# Changing a nanobody against a ParB/Sulfiredoxin domain-containing protein

The target is a ParB/Sulfiredoxin domain-containing protein from leotiomyceta, possibly a single domain of it.

Target sequence: MTPKEPYLLGLVRIRLANLKPDPMKHIQTAKVDQLVEGFRKFGCGNDINKHAIPALMDRASFRDALAQAGIQSFSLCDVEEGSQLLSLPDTEKLAILYGEHRLEAARRHLPADNRWWLVKVYDRSRFNKIHENQTW

Starting nanobody, numbered sequentially rather than by an antibody scheme: QVQLQESGGGLVQAGGSLRLSCAVSGITVRDAMMYWYRQAPGKQRELVAIINYEGLRLYADSAKGRFTISRDNTKNTVYLQMDNLKPEDTAVYYCNADDDDDEYWGQGTQVTVSS

Predicted structure:
């Protein structure tokens, strides 16, 4: 199933160090432990589309990062083309929309030289963060 | 056992309104990323709206200004308020959840908008 997703800028592999979880999210240790055990037994599926972590980035910044990496942006709208690793400077952090337990489990499971996850990069300008938070 | 159950669909005249509900059990909607999708006959399923655990919301252009995603954490239920409905909104609407473990889908609810 390949749903049409508006404002999805691309589907790329991103190193875990470039992903920024919400620092205020409470991490349930038991849930992380279950995920790590599952990763050990069945594989983590870090390149499987349904396990992708949704994250935000400015459209211009994403375009610039692709250009610096030599990645053609046209090919990133296809799931098969989402196998490319987008190398980002250590200072570049993408705020994730979800997946903090998955991210923590991934940090524990993946070897240091291969710590990346498939990320659905959404256009940050299309999300209404402040107004939506005030209604809850 | 995780279950997502949509309701609130039906037949409505153009310009009318409907509120869809997605009652969720087995996971907590506050802790998940929740979606509404729709699929019209002969078309690819498309994303309509997203709400994450912080209340960040995203809407498809076709829904922007007319649809509102919301949730009630005490009822563990997600809503899609659809106003000023058009015949082009006719579709089966699906609730979808992504938690840290897996992805879950509801069975869908039919929305039919007559002119």
């Amino acid at each position: 199933m390949t749903p049409k997703e508006p404002y999805l800028l691309g589907l790329v592999r991103i190193r875990l160090a470039n992903l920024k979880p919400d620092p205020m999210k409470h991490i349930q240790t038991a849930k992380v432990d279950q995920l790590v055990e599952g990763f050990r037994k069945f594989g983590c599926g870090n390149d499987i589309n349904k396990h992708a972590i949704p994250a935000l980035m400015d459209r211009a910044s994403f375009r610039d990062a692709l250009a610096q990496a030599g990645i053609q942006s046209f090919s990133l709208c296809d799931v098969e083309e989402g196998s490319q690793l987008l190398s980002l400077p250590d200072t570049e952090k993408l705020a994730i929309l979800y997946g903090e337990h998955r991210l923590e489990a991934a940090r524990r499971h993946l070897p240091a030289d291969n710590r990346w996850w498939l990320v659905k990069v959404y256009d940050r300008s299309r999300f209404n963060k402040i107004h939506e938070n005030q209604t809850w | 056992q995780v279950q997502l159950q949509e309701s609130g669909g039906g037949l409505v005249q153009a310009g009318g309104s409907l509120r869809l509900s997605c009652a969720v059990s087995g996971i907590t909607v506050r802790d998940a990323m929740m979606y509404w999708y729709r699929q019209a006959p002969g078309k690819q399923r498309e994303l309509v709206a997203i709400i994450n655990y912080e209340g960040l919301r995203l809407y498809a252009d076709s829904a922007k200004g007319r649809f509102t995603i919301s949730r009630d954490n005490t009822k563990n239920t997600v809503y899609l308020q659809m106003d000023n409905l058009k015949p082009e909104d006719t579709a089966v609407y699906y609730c979808n959840a992504d938690d840290d473990d897996d992805e879950y889908w509801g069975q869908g609810t039919q929305v039919t908008v007559s002119s």

All structures and binding outcomes here are a model's in silico predictions, not measurements.

Step 1. What does L58→Y + Y59→A + D100→Y do to binding? Result: Decline. The predicted loss is large, so the starting design remains the parent, the best design so far. In the parent, binder L58 in CDR2 rests against target Y7, Y122 and F127, while binder Y59 grazes Y7. Binder D100 in CDR3 forms a salt bridge with target K31 and hydrogen bonds with Y98 and H101. The variant cannot be placed reliably on the target. Lost charge pairing or crowding by the new rings could be responsible, but no change is tested alone.

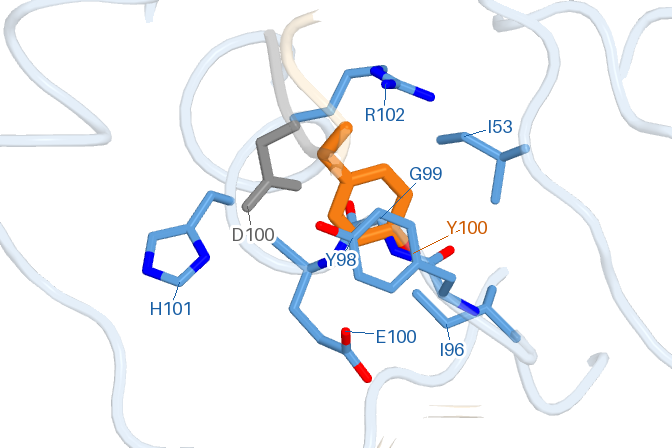
D100→Y, laid onto the parent's pose near target Y98, H101 and R102, with the old side chain gray, the new one orange and target residues blue. Here and below, any dashes link polar atoms that lie close in one sampled model; the text goes by what most predictions agree on, which may be fewer bonds.

Step 2. If we swap in Y53→D, does the binder hold onto the target any differently? Result: Yes, it is predicted to hold on better, and this variant becomes the parent. Binder Y53 in CDR2 hydrogen-bonds to target D22 and E100 and leans on K25 and Y98. Aspartate gives up those hydrogen bonds, keeps the Y98 contact and forms a salt bridge with K25. That pairing seems to outweigh both the nearby negative charge of target E100 and a lost contact between binder L47 and target E5.

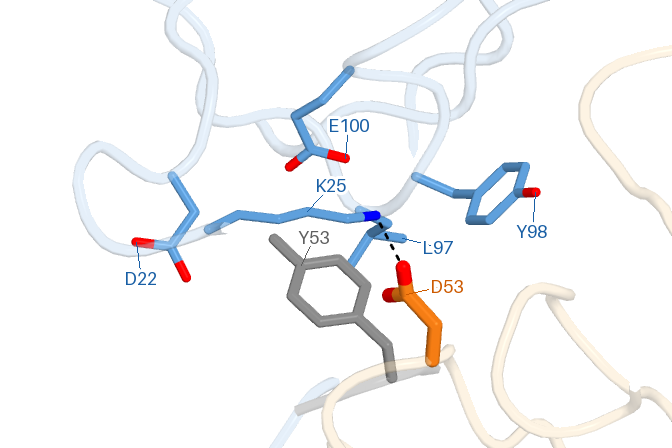
Y53→D among target D22, K25, Y98 and E100.

Step 3. Could M33→L + N52→M cost the binder some of its grip? Result: Yes, the predicted grip loosens sharply, and the parent stays. Binder M33 in CDR1 lies on a hydrophobic patch of target P54, L97 and Y98, and binder N52 hydrogen-bonds to the backbone of L97. No dependable pose emerges for the variant. Methionine at 52 cannot reproduce the amide's hydrogen bonding, and branched leucine at 33 may fit the patch poorly. Either could explain the loss.

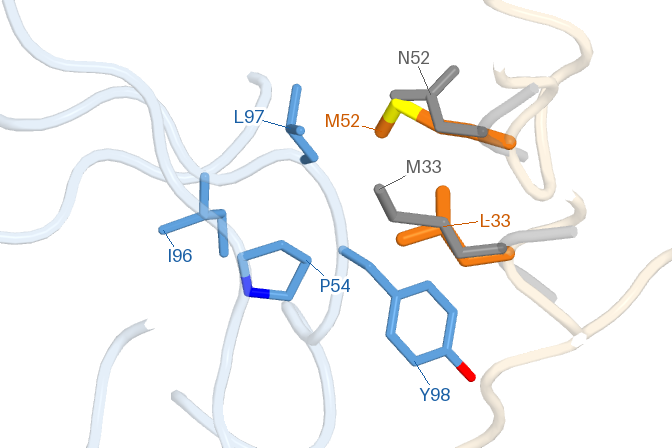
M33→L + N52→M beside target P54, I96, L97 and Y98.

Step 4. True or false: with N52→W + R57→Y, the binder no longer binds as well as the parent? Result: True, it is predicted to bind far less well, and both changes are dropped. Binder R57 only brushes target F127 and N128 in the parent, whereas binder N52 bonds to the target backbone at L97. The variant's placement is uncertain. A bulky tryptophan may not fit where asparagine does, although the tyrosine at 57 could also contribute.

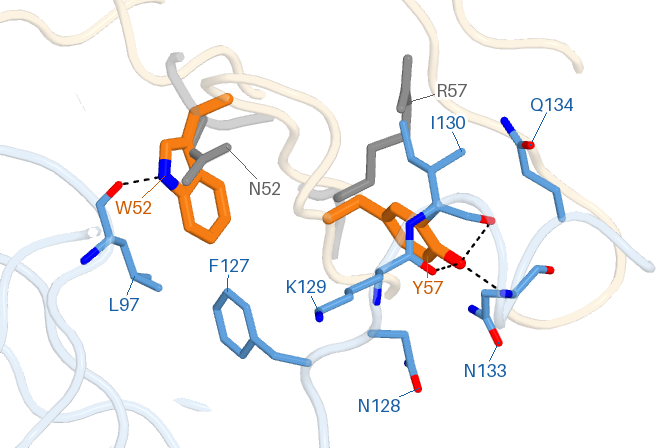
N52→W + R57→Y with target L97, F127, N128, K129 and I130.

Step 5. Does L58→K strengthen or weaken the complex? Result: It greatly weakens the modelled complex, so the parent stands. Lysine still lies against target F127, as leucine does. Farther away, binder M33 loses target P54, and the backbone of binder D100 loses its hydrogen bond to target Y98. A positive charge probably suits this aromatic surface near target R126 badly, and accommodating it may shift the whole binder.

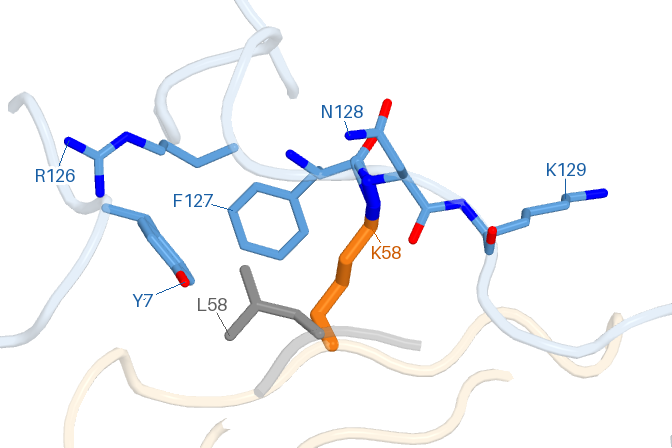
L58→K near target Y7, R126 and F127.

Step 6. After D31→T + Y35→F + D99→Y, does the binder bind more or less avidly? Result: Less avidly, by prediction, and the parent is kept. Binder position 31 retains its backbone hydrogen bond to target Y98, while position 35 loses a faint touch on target Y122. The backbone of binder D99 bonds to target R102, but tyrosine there merely skims K31 and Y98. New contacts, from binder D98 to target Y98 and binder D101 to target H51, apparently do not compensate. The lost R102 bond is one plausible cause.

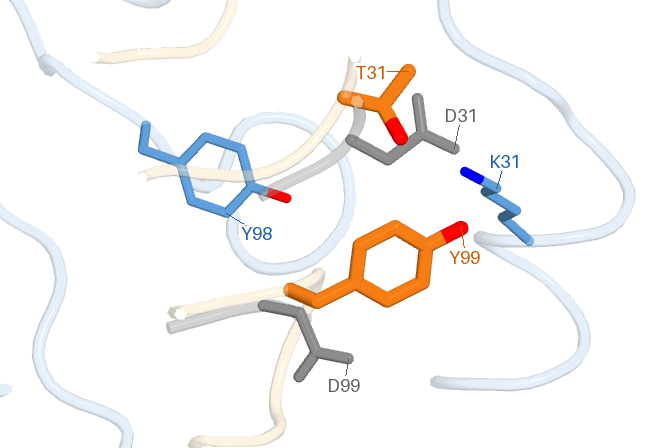
D31→T + D99→Y with target K31 and Y98.

Step 7. What verdict describes the effect of G55→N on binding? Result: None. Predicted binding is about the same, and the parent keeps glycine. Binder G55 in CDR2 grazes target E132, and asparagine grazes target I130 instead. There appears to be room for this side chain, but little for it to hold.

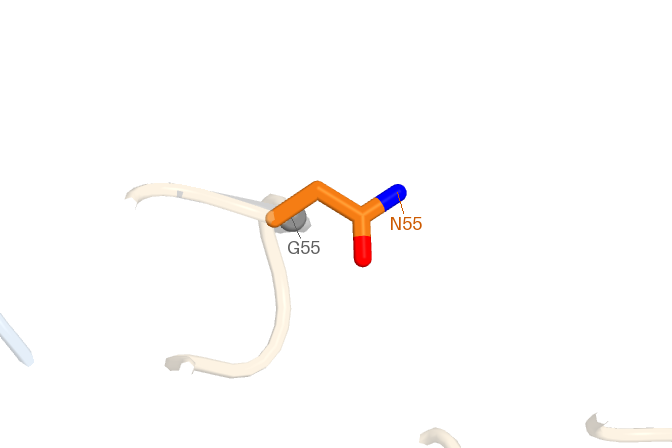
G55→N, with no target residue close enough to be drawn.

Step 8. With A32→S + R57→A + L58→M swapped in, does the binder hold on any differently? Result: Yes, its predicted hold improves, and all three changes enter the parent. Binder position 32 only brushes target Y98 before and after. Binder A57 makes a backbone-to-backbone hydrogen bond with target N128 and touches I130, where the parent's arginine has only glancing contacts. Binder M58 extends beyond target F127 to Y7 and R126. A small residue beside a flexible hydrophobic one may let CDR2 settle closer, though the credit belongs to the set.

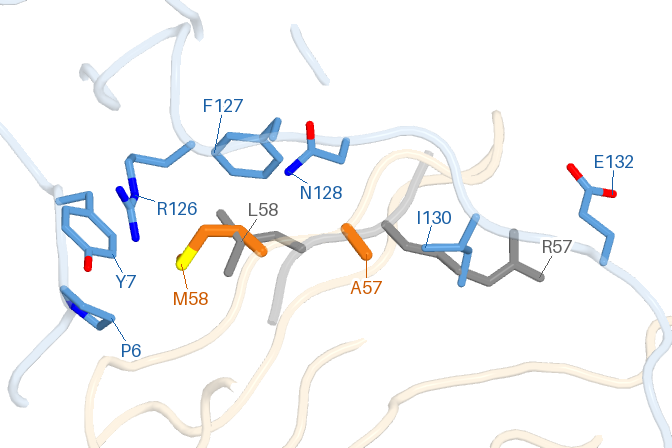
R57→A + L58→M against target Y7, R126, F127, N128 and I130.

Step 9. Could D98→E cost the binder any grip? Result: No, the computed grip stays about as before, and the parent is unchanged. Binder D98 in CDR3 forms a salt bridge with target R102. The longer glutamate loses it in this model and only skims target K50, A52 and Y98, which suggests that this bridge contributes little.

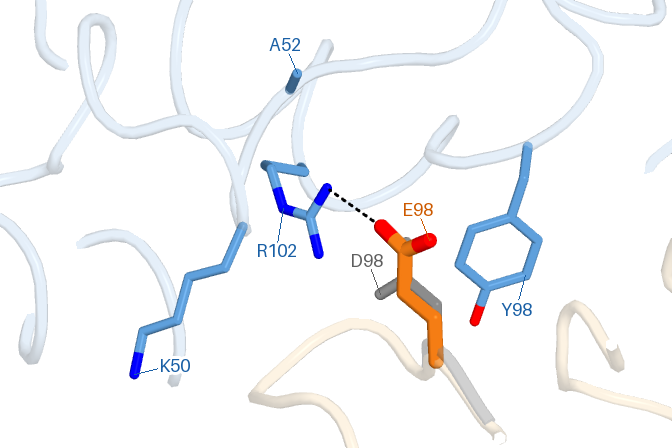
Binder D98→E near target K50, A52, Y98 and R102.

Step 10. True or false: with L56→Y, the binder no longer matches the parent's binding? Result: True, it is expected to bind less well, and leucine stays. Binder L56 in CDR2 nestles against target N128 and K129, while tyrosine keeps only K129. The larger, flat ring seems to follow this target loop less closely than leucine does.

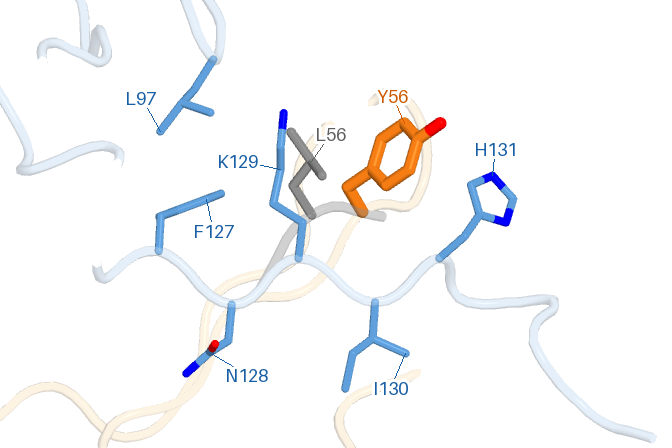
L56→Y beside target L97, F127, N128 and K129.

Step 11. Does L56→P make the complex stronger or weaker? Result: Much weaker, in the prediction, so the parent remains. The variant has no trustworthy pose to compare with leucine's contacts on target N128 and K129. Proline shortens the side chain's reach and restricts the backbone, so it may also disturb the neighboring bond between binder A57 and target N128.

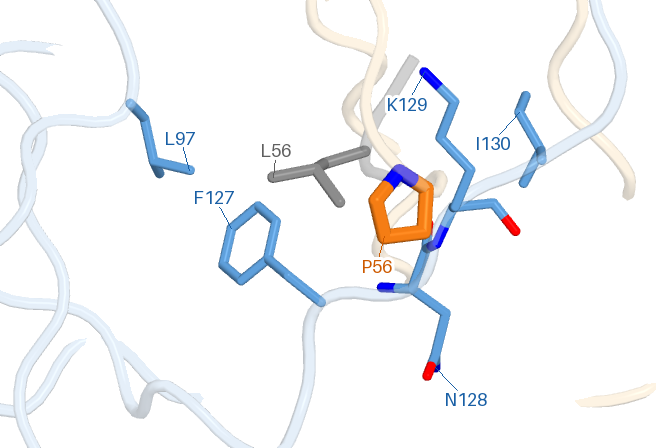
L56→P, laid onto the parent's pose near target F127, N128, K129 and I130.

Step 12. After D98→L, is binding more or less avid? Result: Apparently neither; predicted binding looks unchanged, and the change is not kept. The binder trades its salt bridge with target R102 for packing against target Y98. The hydrophobic contact may offset the loss, or, as step 9 suggests, the bridge may matter little.

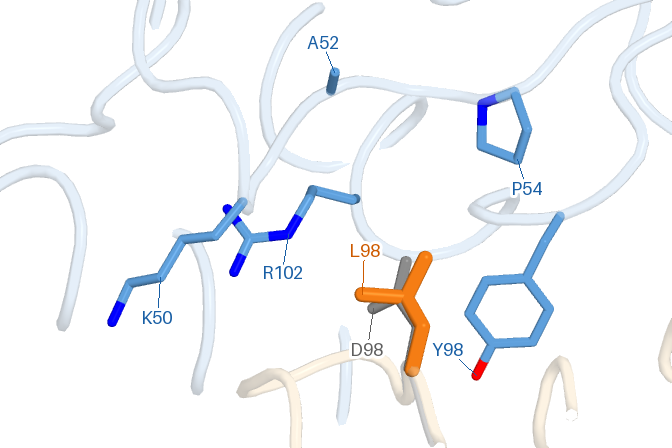
Binder D98→L among target A52, P54, Y98 and R102.

Step 13. What is the binding consequence of E54→R + D100→Q? Result: None. Computed binding is about level, and the parent stays. Binder E54 sits near the like charge of target D22. Arginine turns this into a salt bridge and adds a hydrogen bond to the backbone of target I96. Meanwhile, binder position 100 exchanges target K31 and H101 for packing on Y98 and G99 and hydrogen bonds with R102, and binder D98 loses its bridge to R102. A gain at one site may cancel a loss at the other.

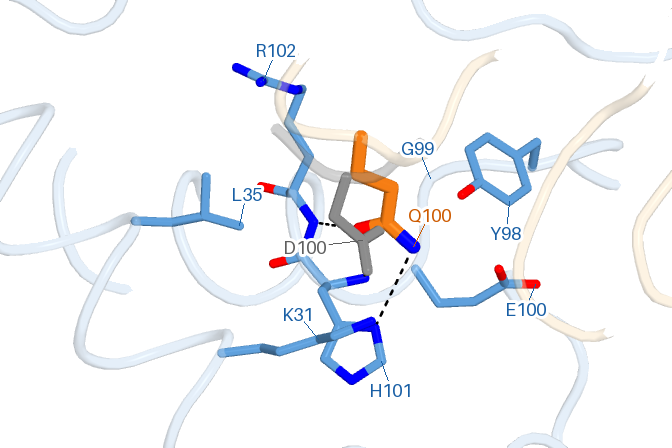
D100→Q with target K31, Y98, G99, H101 and R102.

Step 14. If we swap in E54→A, does the binder's hold differ? Result: Yes, it holds better in the model, and the variant becomes the parent. Alanine keeps the backbone hydrogen bond from binder position 54 to target K129 and removes the negative charge beside target D22. Relief of repulsion is the likely reason. Arginine also removes that charge in step 13, where the accompanying D100→Q may mask a benefit.

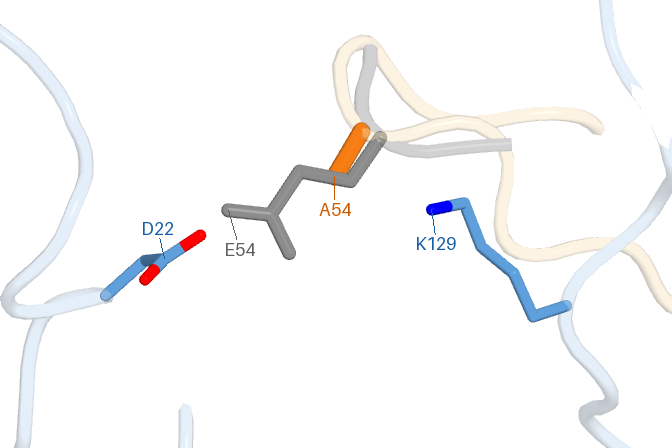
E54→A with target D22 and K129.

Step 15. Could D53→T + D100→G cost the binder some grip on the target? Result: Yes, the modelled grip loosens greatly, and neither change is kept. In the parent, binder D53 pairs with target K25, and binder D100 lies against target K31 and hydrogen-bonds to H101. The variant cannot be positioned with confidence. Threonine removes a charge, and glycine removes a side chain and may make CDR3 floppier, but their effects cannot be separated.

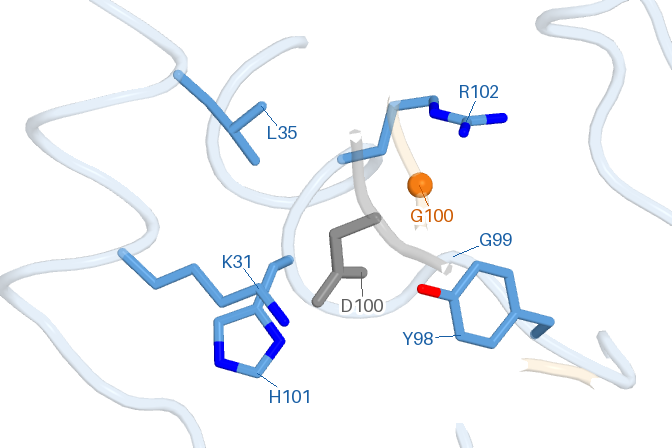
D100→G near target K31, L35, H101 and R102.

Step 16. True or false: with L56→E, the binder no longer binds as well as the parent? Result: True, predicted binding is far poorer, and the parent stands. Binder L56 touches target F127, N128 and K129, whereas glutamate keeps only F127. The losses spread along CDR2: binder I50 leaves target F127, binder I51 leaves target I130, and binder A54 loses its bond to target K129, although binder M58 gains target Y122. A carboxylate, which is costly to shield from water, probably unsettles this stretch.

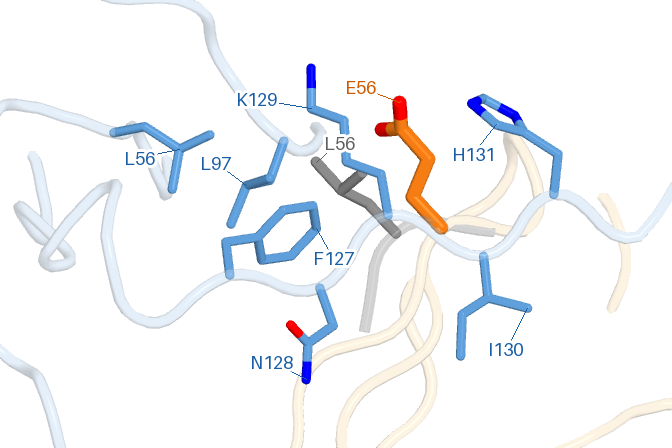
Binder L56→E beside target L97, F127, N128, K129 and I130.

Step 17. Does I51→L + D98→E strengthen or weaken the complex? Result: It strengthens the predicted complex, and both changes are kept. Binder position 51 rests on target I130 before and after, and this time binder E98 preserves the salt bridge with target R102. The contacts therefore do not explain the gain. D98→E alone is neutral in step 9, which points toward I51→L or the combination, but that step uses a different parent.

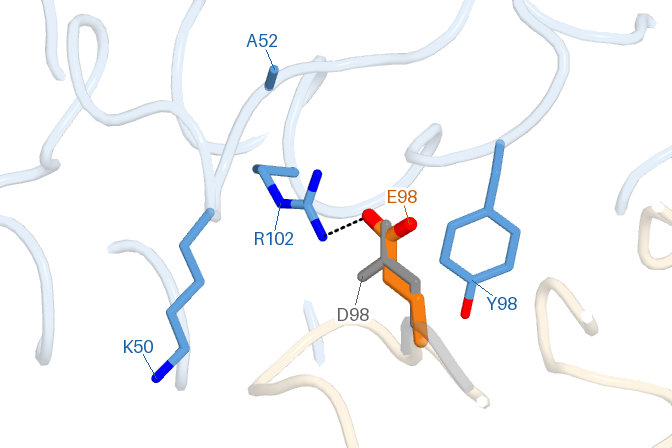
Binder D98→E with target K50, A52, Y98 and R102.

The best design overall comes from step 17 and carries A32→S + I51→L + Y53→D + E54→A + R57→A + L58→M + D98→E. It is predicted to bind far better than the starting nanobody, with a confidently modelled interface.

Final sequence: QVQLQESGGGLVQAGGSLRLSCAVSGITVRDSMMYWYRQAPGKQRELVAILNDAGLAMYADSAKGRFTISRDNTKNTVYLQMDNLKPEDTAVYYCNAEDDDDEYWGQGTQVTVSS

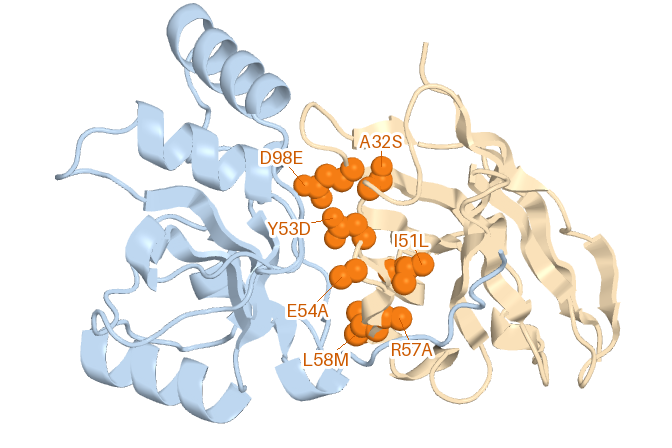
The whole final complex, with the target pale blue, the binder pale orange and side chains that differ from the start as orange spheres.

What does this target want from a binder? The predictions favor a CDR2 that lies closely along the target loop from F127 to I130, held by backbone hydrogen bonds from binder A54, G55 and A57. Nonpolar side chains support it, with leucine at 51 and 56 and methionine at 58. Tyrosine, proline and glutamate at 56, and lysine at 58, are best avoided, since each lowers predicted binding on its own.

The predictions also favor matching charge residue by residue: aspartate at binder 53 for target K25, but alanine rather than an acid at 54, beside target D22. An acidic CDR3 faces target K31, K50 and R102, although binder position 98 accepts aspartate, glutamate or leucine.

On weaker evidence, from combined changes only, the predictions favor keeping flexible, hydrophobic M33 on target P54, L97 and Y98, the small amide of N52 on the target backbone, and a hydrogen-bonding side chain such as aspartate at binder 100. Variants with leucine at 33, bulky residues at 52, or tyrosine or glycine at 100 are all predicted to bind far worse.